Interviewer: The target is a bacterial KTSC domain-containing protein: MERYKNLSGDSGVTAFEIGPDSITVRFNTGATYLYNIQSAGTGNIEKMQALANRGQGLNSYISRITRKMYAKKY

The starting antibody Fv, numbered sequentially along each chain, is: VH: QVQLQQSGPELVRPGVSVKISCKGSGYTFTKHLMHWVKQSHAKSLEWIGVFYAGIDDINYNQKFKGRATMTVDKSSSTAYMELARLTSEDSAIYYCARGGDNRELPLYMAYWGQGTSVTVSS VL: DIVLTQSPASLAVSLGQRATISCRASESVSDLGISFFNWFQQKPGQPPKLLISAVSNRASGVPARFIGSGSGTDFSLNIHPVEEDDTAMYFCQQKGSSTLTFGGGTKLEIK

Computed backbone of the complex, before any changes:
Amino acid sequence: MERYKNLSGDSGVTAFEIGPDSITVRFNTGATYLYNIQSAGTGNIEKMQALANRGQGLNSYISRITRKMYAKKY
Amino acid sequence: QVQLQQSGPELVRPGVSVKISCKGSGYTFTKHLMHWVKQSHAKSLEWIGVFYAGIDDINYNQKFKGRATMTVDKSSSTAYMELARLTSEDSAIYYCARGGDNRELPLYMAYWGQGTSVTVSS
Amino acid sequence: DIVLTQSPASLAVSLGQRATISCRASESVSDLGISFFNWFQQKPGQPPKLLISAVSNRASGVPARFIGSGSGTDFSLNIHPVEEDDTAMYFCQQKGSSTLTFGGGTKLEIK
């Protein structure tokens, strides 16, 4: 997984991994979630991938829009 | 080099189905997305959907759901799109387009096939 | 679906001058300061080609004279200086909703 930059300094997201149709997100609680185009749709996946690469706004987007749209919880 | 080779022109009657192929080469087929796009002069470009061959994930434009069926053959690195119950409004050029690499965001339509012309006539 | 309205439908521009193509979205395609908005170029007899991603990021091999800008609902593509090779259809695309949509296209000709 790649380390999340956490540019705001207060995000609970610690790491992520971008796949072709997906993003996997790890939180500071140790919880890890897989989101893909089947569970969240293409628009949400691309937005989350872009926010992950930027290092800011990913947790906010998940909390507002995609929180329950995961394909798998670890 | 990435190449997408599509099947040849189709001339079909109204009410039947057409199945278009798109063979990918120069990359690992199961590690990239494949989009399908319709282009008609009357309606410009319309997105049909996207398929991820790695785990068979799929997302359709709601407008085409139930008429379009996207499938893949992983052994031949070939994507297929079948469109059912054709009318004259389905006469168009149909493209496959491969997603980008993870560095360029995977959902971009980065590489395009040459297009497949479908003509629906009585 | 988010409707993209391009203007003008066609334009003719003198060699070396500026071409401006506008695209308006029926609702915002921006969230958290990111706009999911692309431009494609399609030369006669060819498939579309990704020109600009994320509003302003030129795709590999695209000359600096192609400049994308905008936010929210209003986006533009500027081409300056226009060259003979720029004769093409130009399409905007949004990915801000679950369904990807394209604008109706703008034909650019060099007069």

Designer: Every structure and binding effect discussed here is computed, not measured.

Interviewer: Assess whether heavy Asp57→Tyr with light Ile34→Glu damages binding.

Designer: It does; predicted binding suffers. Heavy Asp57 lies against target Asp21, Ile37 and Gln38, and light Ile34 against Ala50, Leu51 and Arg54. The variant has no reliable pose. Tyrosine would remove a like-charge pairing with Asp21, but glutamate may suit the partly hydrophobic Ala50–Leu51 patch poorly.

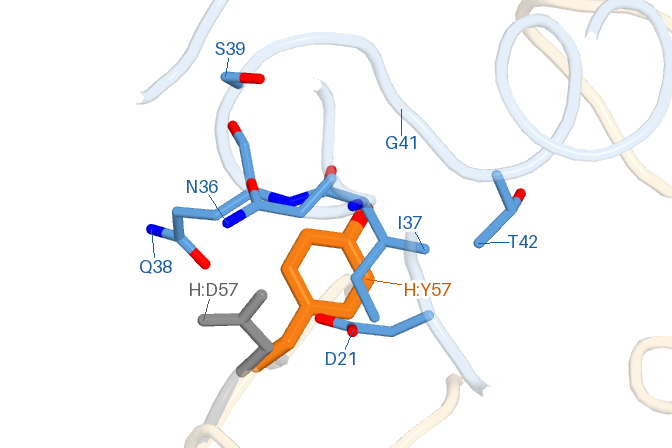
Heavy Asp57→Tyr, overlaid on the template's pose near target Asp21, Ile37 and Gln38, with the old side chain gray, the new orange and the target blue. The close-ups each come from a single predicted structure, whose polar contacts are dashed; some don't hold up in repeat predictions, and the text doesn't count them.

Interviewer: If the binder carried heavy Pro106→Phe, would binding get stronger?

Designer: No, it is predicted to weaken. This CDR-H3 proline rests on target Ile18, Pro20 and Gln49. Phenylalanine leaves the docking uncertain, perhaps because its broad, rigid ring fits that surface badly.

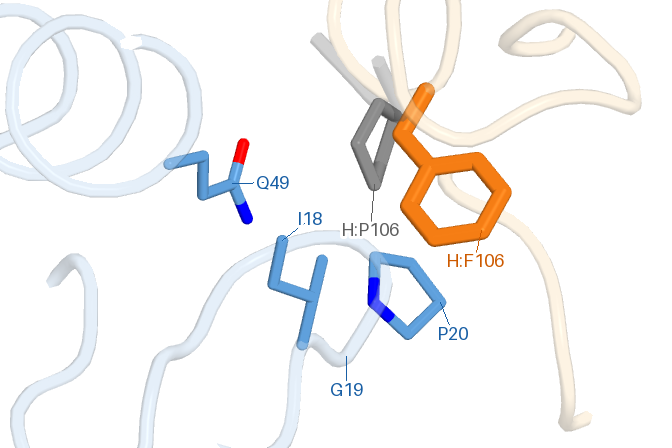
Heavy Pro106→Phe beside target Ile18, Pro20 and Gln49.

Interviewer: Is heavy Tyr52→Glu with light Phe36→Leu likely to hurt the interaction?

Designer: Yes, the prediction is that it hurts. Heavy Tyr52 covers target Pro20 and Asp21, while light Phe36 meets Glu46 and Lys47. No dependable pose emerges. Glutamate might be repelled by Asp21, though the pair's effects can't be separated.

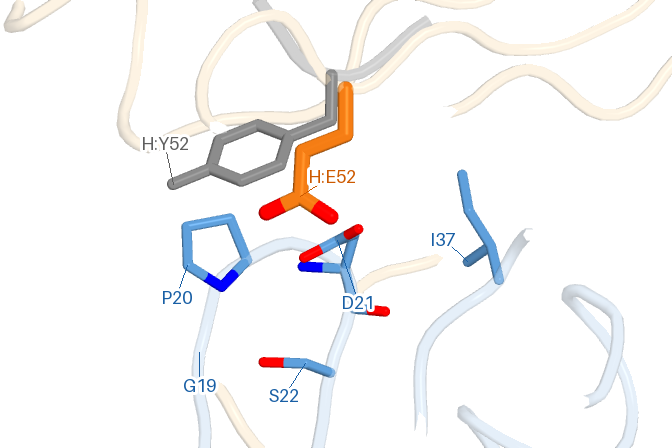
Heavy Tyr52→Glu, overlaid on the template's pose near target Pro20 and Asp21.

Interviewer: I only want variants that improve binding. Does heavy Asn102→Asp with light Ile34→Phe qualify?

Designer: It doesn't; predicted binding goes down. Heavy Asn102 hydrogen-bonds to the backbone of target Ile18, and aspartate lacks its amide donor. Phenylalanine could also crowd light Ile34's place against Ala50, Leu51 and Arg54. Both explanations are tentative, since the pose is unresolved.

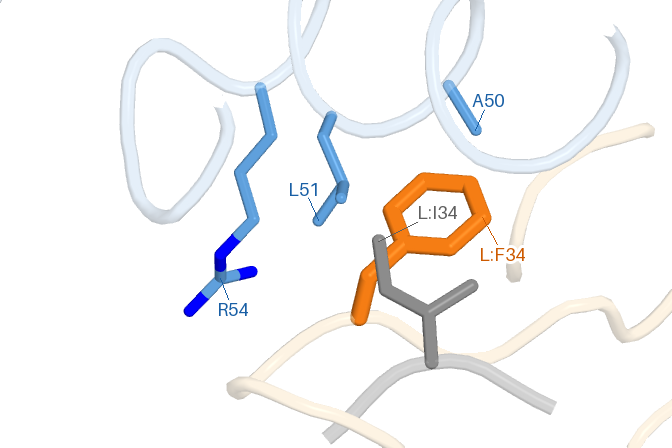
Light Ile34→Phe beside target Ala50, Leu51 and Arg54.

Interviewer: Assess whether heavy Val50→Glu with heavy Ile58→His harms binding.

Designer: It does; modelled binding suffers. Both original CDR-H2 residues graze target Ile37, and Val50 also brushes Thr42. Such faint contacts hardly explain why the variant can't be placed reliably; polar replacements may disturb the loop's own packing.

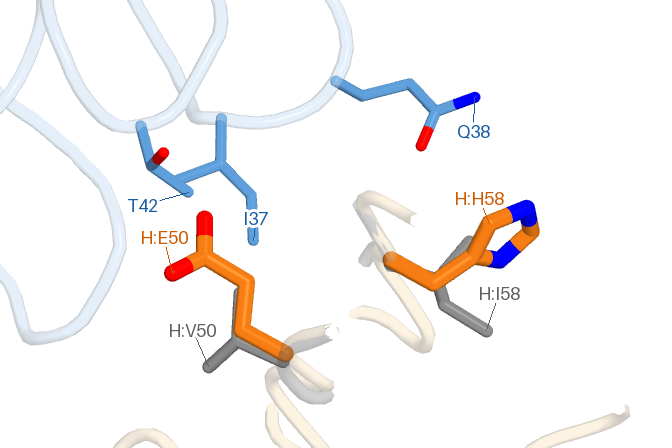
Heavy Val50→Glu and Ile58→His, overlaid on the template's pose near target Ile37, Gln38 and Thr42.

Interviewer: Would heavy Asn59→Ser with light Phe36→Asp strengthen binding?

Designer: No, it is expected to weaken instead. Heavy Asn59 hydrogen-bonds to target Thr42, which serine may be too short to reach. Aspartate would replace light Phe36's packing surface with a negative charge near target Glu46. The resulting arrangement is uncertain.

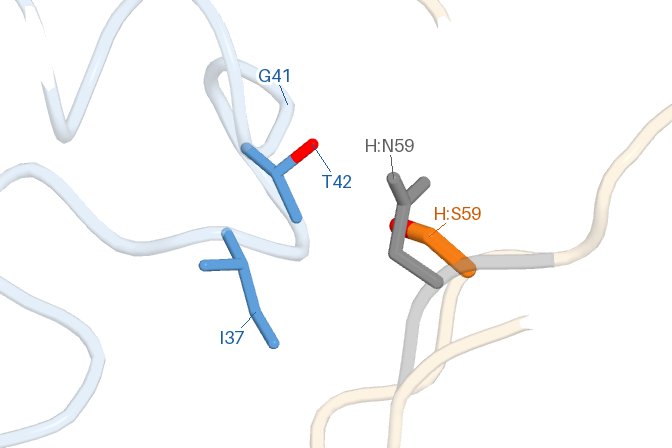
Heavy Asn59→Ser, overlaid on the template's pose near target Ile37 and Thr42.

Interviewer: Is light Ile34→Val likely to hurt?

Designer: Yes, it likely does, according to the prediction. Valine is just one carbon smaller, yet no convincing pose remains. I infer that the fit against target Ala50, Leu51 and Arg54 depends on isoleucine's size and shape, beyond simple hydrophobicity.

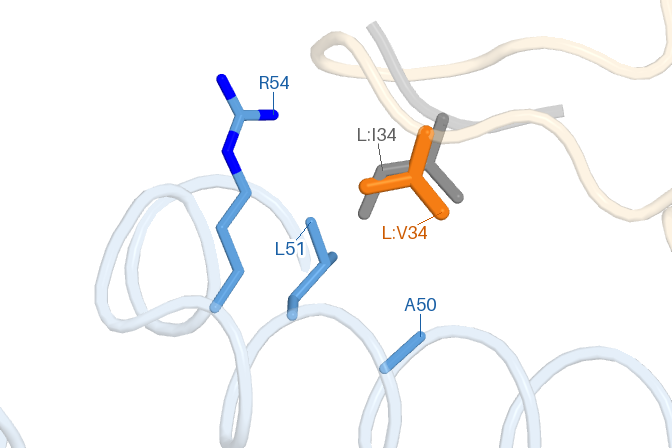
Light Ile34→Val beside target Ala50, Leu51 and Arg54.

Interviewer: Does heavy Asn102→Trp with heavy Leu105→Thr qualify as an improvement?

Designer: It doesn't; computed binding drops. Bulky tryptophan may not reproduce Asn102's hydrogen bond to the target's Ile18 backbone, and threonine offers less surface than Leu105 lays against target Gln49. Without a trustworthy pose, either could be responsible.

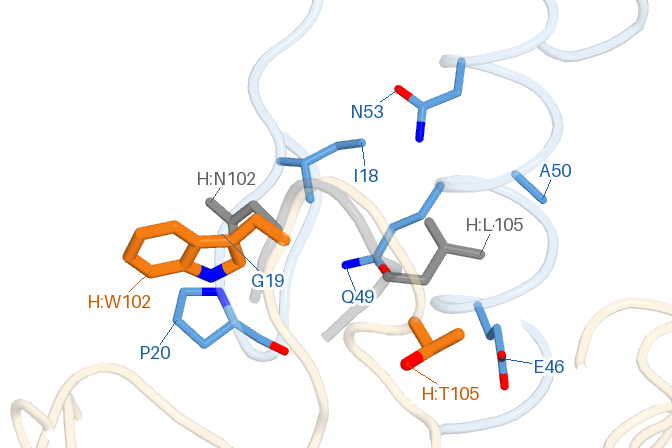
Heavy Asn102→Trp and Leu105→Thr, overlaid on the template's pose near target Ile18 and Gln49.

Interviewer: Assess whether light Asp31→Ile damages binding.

Designer: It does; predicted binding falls. This CDR-L1 aspartate forms a salt bridge with target Arg64, which isoleucine cannot do. The docking becomes doubtful after this single substitution, suggesting that the charge pair helps anchor the loop.

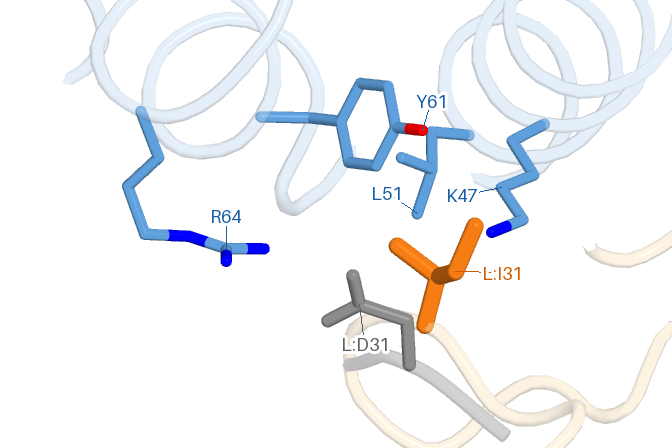
Light Asp31→Ile, overlaid on the template's pose near target Tyr61 and Arg64.

Interviewer: With heavy Pro106→Val and light Leu32→Ser, would binding get stronger?

Designer: No, it weakens in the prediction. Light Leu32 nestles against target Leu51, Gly57 and Tyr61, and its backbone hydrogen-bonds to Arg54. Small, polar serine would probably give up that packing, while valine may alter heavy Pro106's fit at target Pro20. No clear pose settles which matters.

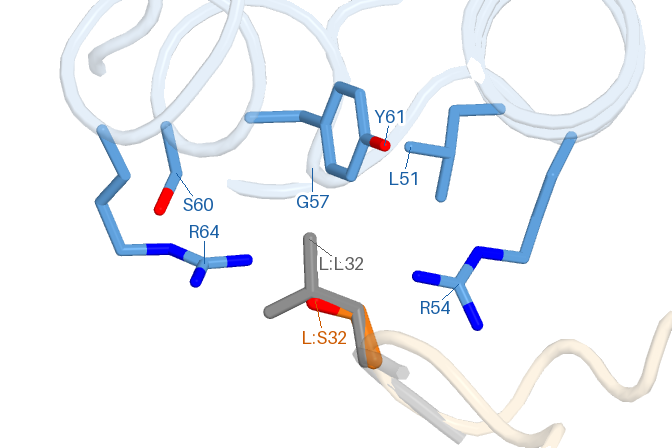
Light Leu32→Ser, overlaid on the template's pose near target Leu51, Arg54, Gly57 and Tyr61.

Interviewer: Is light Asp31→Gln with light Ser97→Thr likely to hurt the interaction?

Designer: Yes, it is predicted to hurt, and the placement is unreliable. Ser97 only skims target Gly43, so I suspect the loss of Asp31's salt bridge to Arg64. Glutamine is polar but, like isoleucine, uncharged.

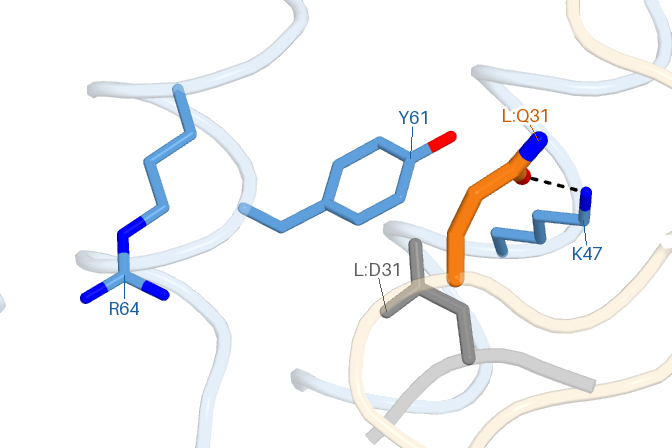
Light Asp31→Gln beside target Lys47, Tyr61 and Arg64.

Interviewer: Does heavy Tyr52→Trp with heavy Ile55→Leu make the cut?

Designer: It doesn't; modelled binding goes down. Tyr52 sits on target Pro20 and Asp21, while Ile55 grazes Asp21 and Asn36. Both substitutions are conservative, yet no firm pose results. Shape may matter, but the contacts don't single out a cause. The template remains the starting design.

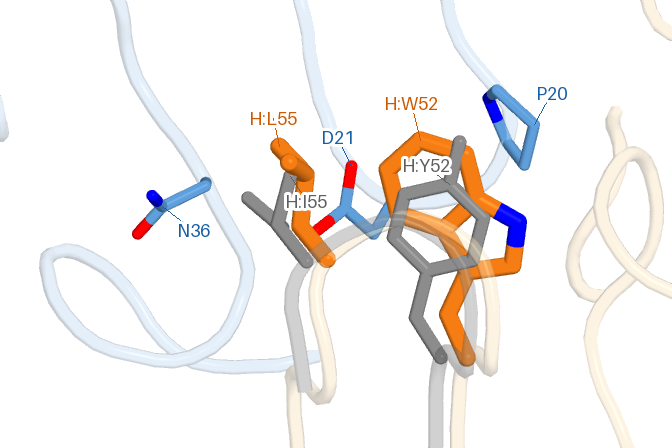
Heavy Tyr52→Trp and Ile55→Leu beside target Pro20, Asp21 and Asn36.

Interviewer: Assess whether heavy Glu104→Leu with light Phe36→Leu damages binding.

Designer: It doesn't; predicted binding improves, and both substitutions enter the template. Light Leu36 meets target Glu46 and Lys47 as phenylalanine does, and neither residue at heavy 104 touches the target steadily, so the contacts don't explain the gain. It does show that Leu36 can be accommodated, casting suspicion on heavy Tyr52→Glu in their earlier pairing.

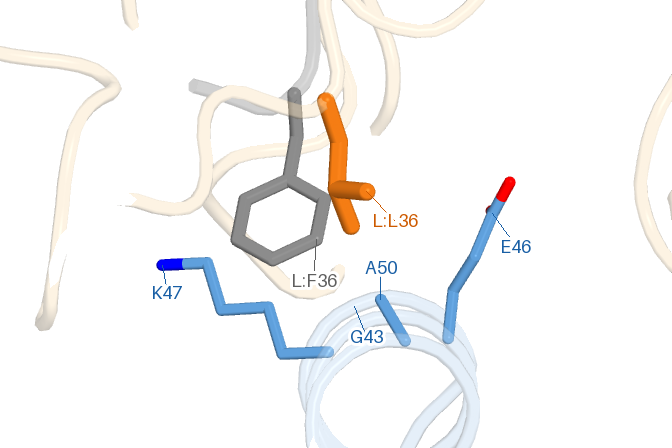
Light Phe36→Leu beside target Gly43, Glu46 and Lys47.

Interviewer: If the binder carried heavy Pro106→Arg and light Val29→Asp, would binding get stronger?

Designer: Yes, it is predicted to, and this becomes the template. Light Val29 has no steady target contact, whereas aspartate gains a salt bridge and a backbone hydrogen bond with Lys47. Heavy Arg106 keeps proline's contact with Pro20, perhaps because its flexible chain can adapt.

Elsewhere, heavy Arg103 now meets target Ile18, heavy Leu104 meets Gln49 and light Leu36 meets Gly43, while heavy Trp47 leaves Thr42. Neither substitution can take sole credit.

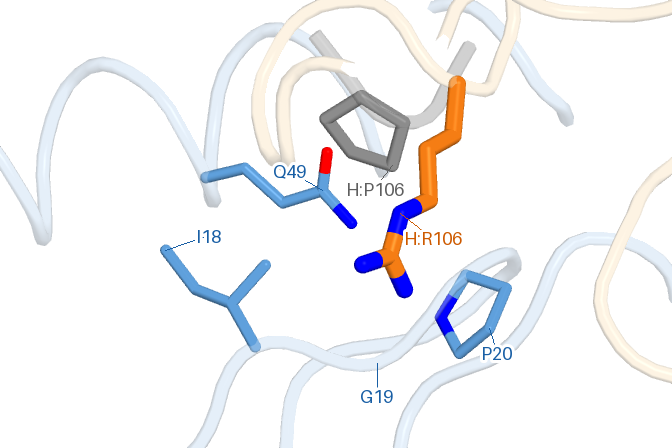
Heavy Pro106→Arg beside target Ile18, Pro20 and Gln49.

Interviewer: Is light Asp29→Thr with light Leu32→Trp likely to hurt?

Designer: Yes, predicted binding is far worse, with no credible pose. Threonine cannot keep Asp29's salt bridge to target Lys47, and tryptophan may be too large for Leu32's place against Leu51 and Gly57.

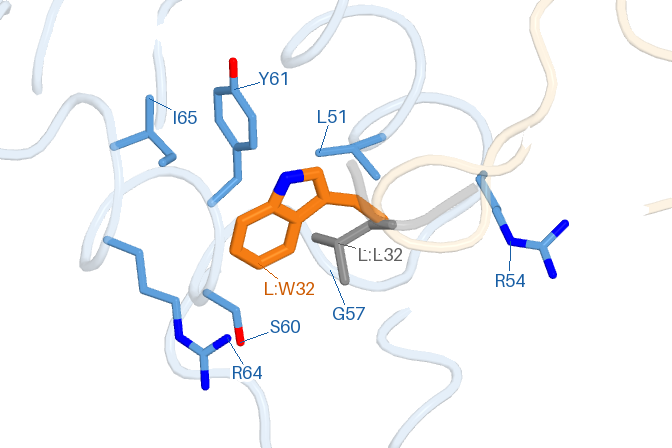
Light Leu32→Trp beside target Leu51, Arg54, Gly57 and Tyr61.

Interviewer: Does light Leu36→Tyr with light Ser97→Tyr count as an improvement?

Designer: It doesn't; computed binding falls sharply. Leu36 lies against target Gly43, Glu46 and Lys47, and Ser97 skims Ala40, Gly41, Gly43 and Asn44. Two added rings could crowd this stretch, although the variant's pose is too uncertain to tell.

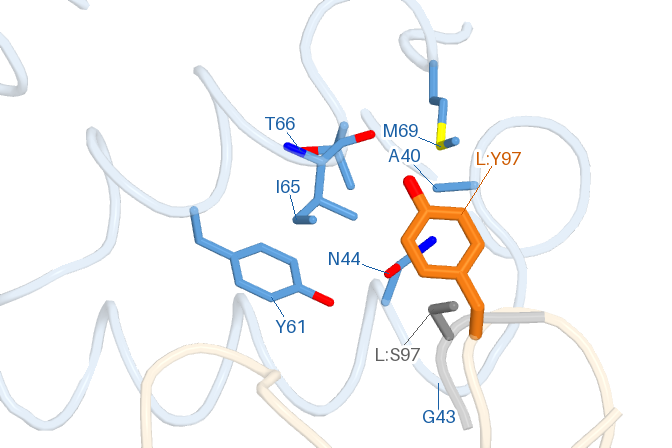
Light Ser97→Tyr, overlaid on the template's pose near target Ala40, Gly43 and Asn44.

Interviewer: Assess whether heavy Ile55→Arg harms binding.

Designer: It doesn't; predicted binding improves, and arginine joins the template. Where isoleucine only brushes target Asp21 and Asn36, arginine packs against Asp21 and Leu34, forms a salt bridge with Asp21 and hydrogen-bonds to Ser22. Its reach and positive charge plausibly suit this acidic spot.

Heavy Leu33, Val50 and Leu107 also settle onto target Ile37. The gain comes despite heavy Asp57 losing its packing on Gln38 and light Asp29 losing its salt bridge to Lys47.

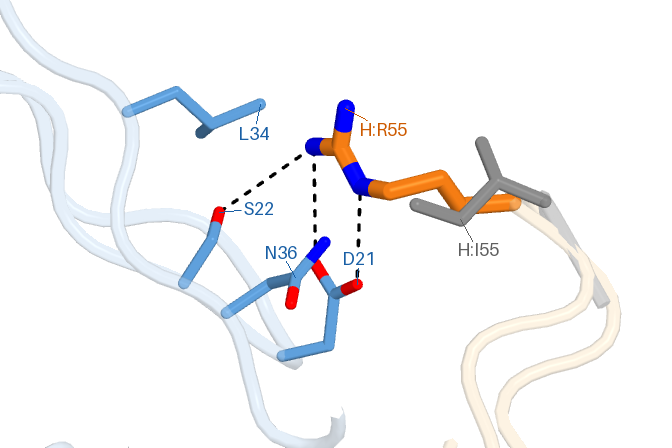
Heavy Ile55→Arg beside target Asp21, Ser22, Leu34 and Asn36.

Interviewer: Would light Ser30→Gly with light Leu32→Met strengthen binding?

Designer: No, predicted binding stays about the same, so the template is unchanged. Glycine gives up Ser30's faint touch on target Lys47. Methionine keeps Leu32's contacts with Leu51 and Gly57 and the backbone hydrogen bond to Arg54, but loses Tyr61.

Heavy Ile58 gains a backbone hydrogen bond to target Gln38, while heavy Asp57 loses its bonds to the Ile37 and Gln38 backbone, and heavy Arg55 its packing on Asp21. These shifts may roughly cancel.

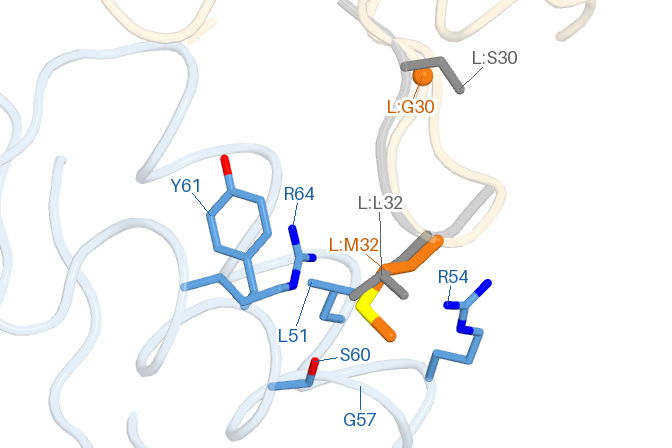
Light Leu32→Met and Ser30→Gly near target Leu51, Arg54, Gly57 and Tyr61.

Interviewer: Which design is best overall?

Designer: The one carrying heavy Ile55→Arg, Glu104→Leu and Pro106→Arg with light Val29→Asp and Phe36→Leu. It has a confidently modelled interface and far better predicted binding than the start.

Its sequence is: VH: QVQLQQSGPELVRPGVSVKISCKGSGYTFTKHLMHWVKQSHAKSLEWIGVFYAGRDDINYNQKFKGRATMTVDKSSSTAYMELARLTSEDSAIYYCARGGDNRLLRLYMAYWGQGTSVTVSS VL: DIVLTQSPASLAVSLGQRATISCRASESDSDLGISLFNWFQQKPGQPPKLLISAVSNRASGVPARFIGSGSGTDFSLNIHPVEEDDTAMYFCQQKGSSTLTFGGGTKLEIK

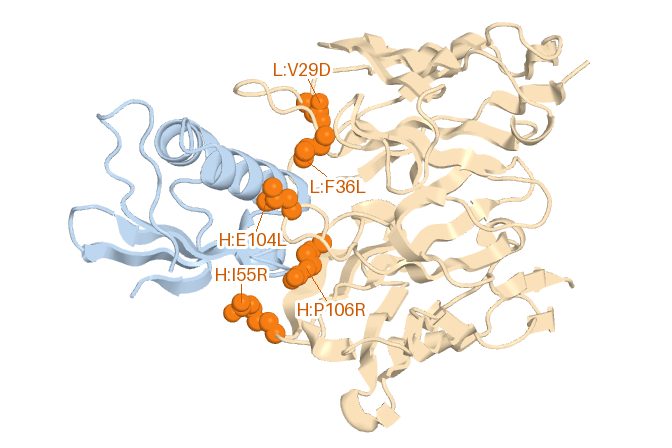
The final complex, with the target pale blue, the binder pale orange and side chains that differ from the start as orange spheres.

Interviewer: What does this target want from a binder?

Designer: The predictions favor matched charges around closely fitting hydrophobic side chains. Heavy Arg55 pairs with target Asp21 and light Asp31 with Arg64, both supported by single substitutions. In the final model, heavy Arg103 also pairs with Glu2, light Lys95 with Glu46, and light Asp29 holds Lys47 through a backbone hydrogen bond.

For packing, they favor isoleucine at light 34 and leucine or methionine at light 32, around target Leu51, with leucine at light 36 against Glu46 and Lys47. Heavy Tyr52 and Arg106 cover target Pro20, while heavy Leu33, Val50 and Leu107 gather around Ile37.

They argue against neutralizing light Asp31, shortening light Ile34 or placing phenylalanine at heavy 106. More tentatively, since the evidence comes from paired substitutions, they disfavor acids at heavy 52 or light 34 and 36, and large rings at light 32, 34 and 97.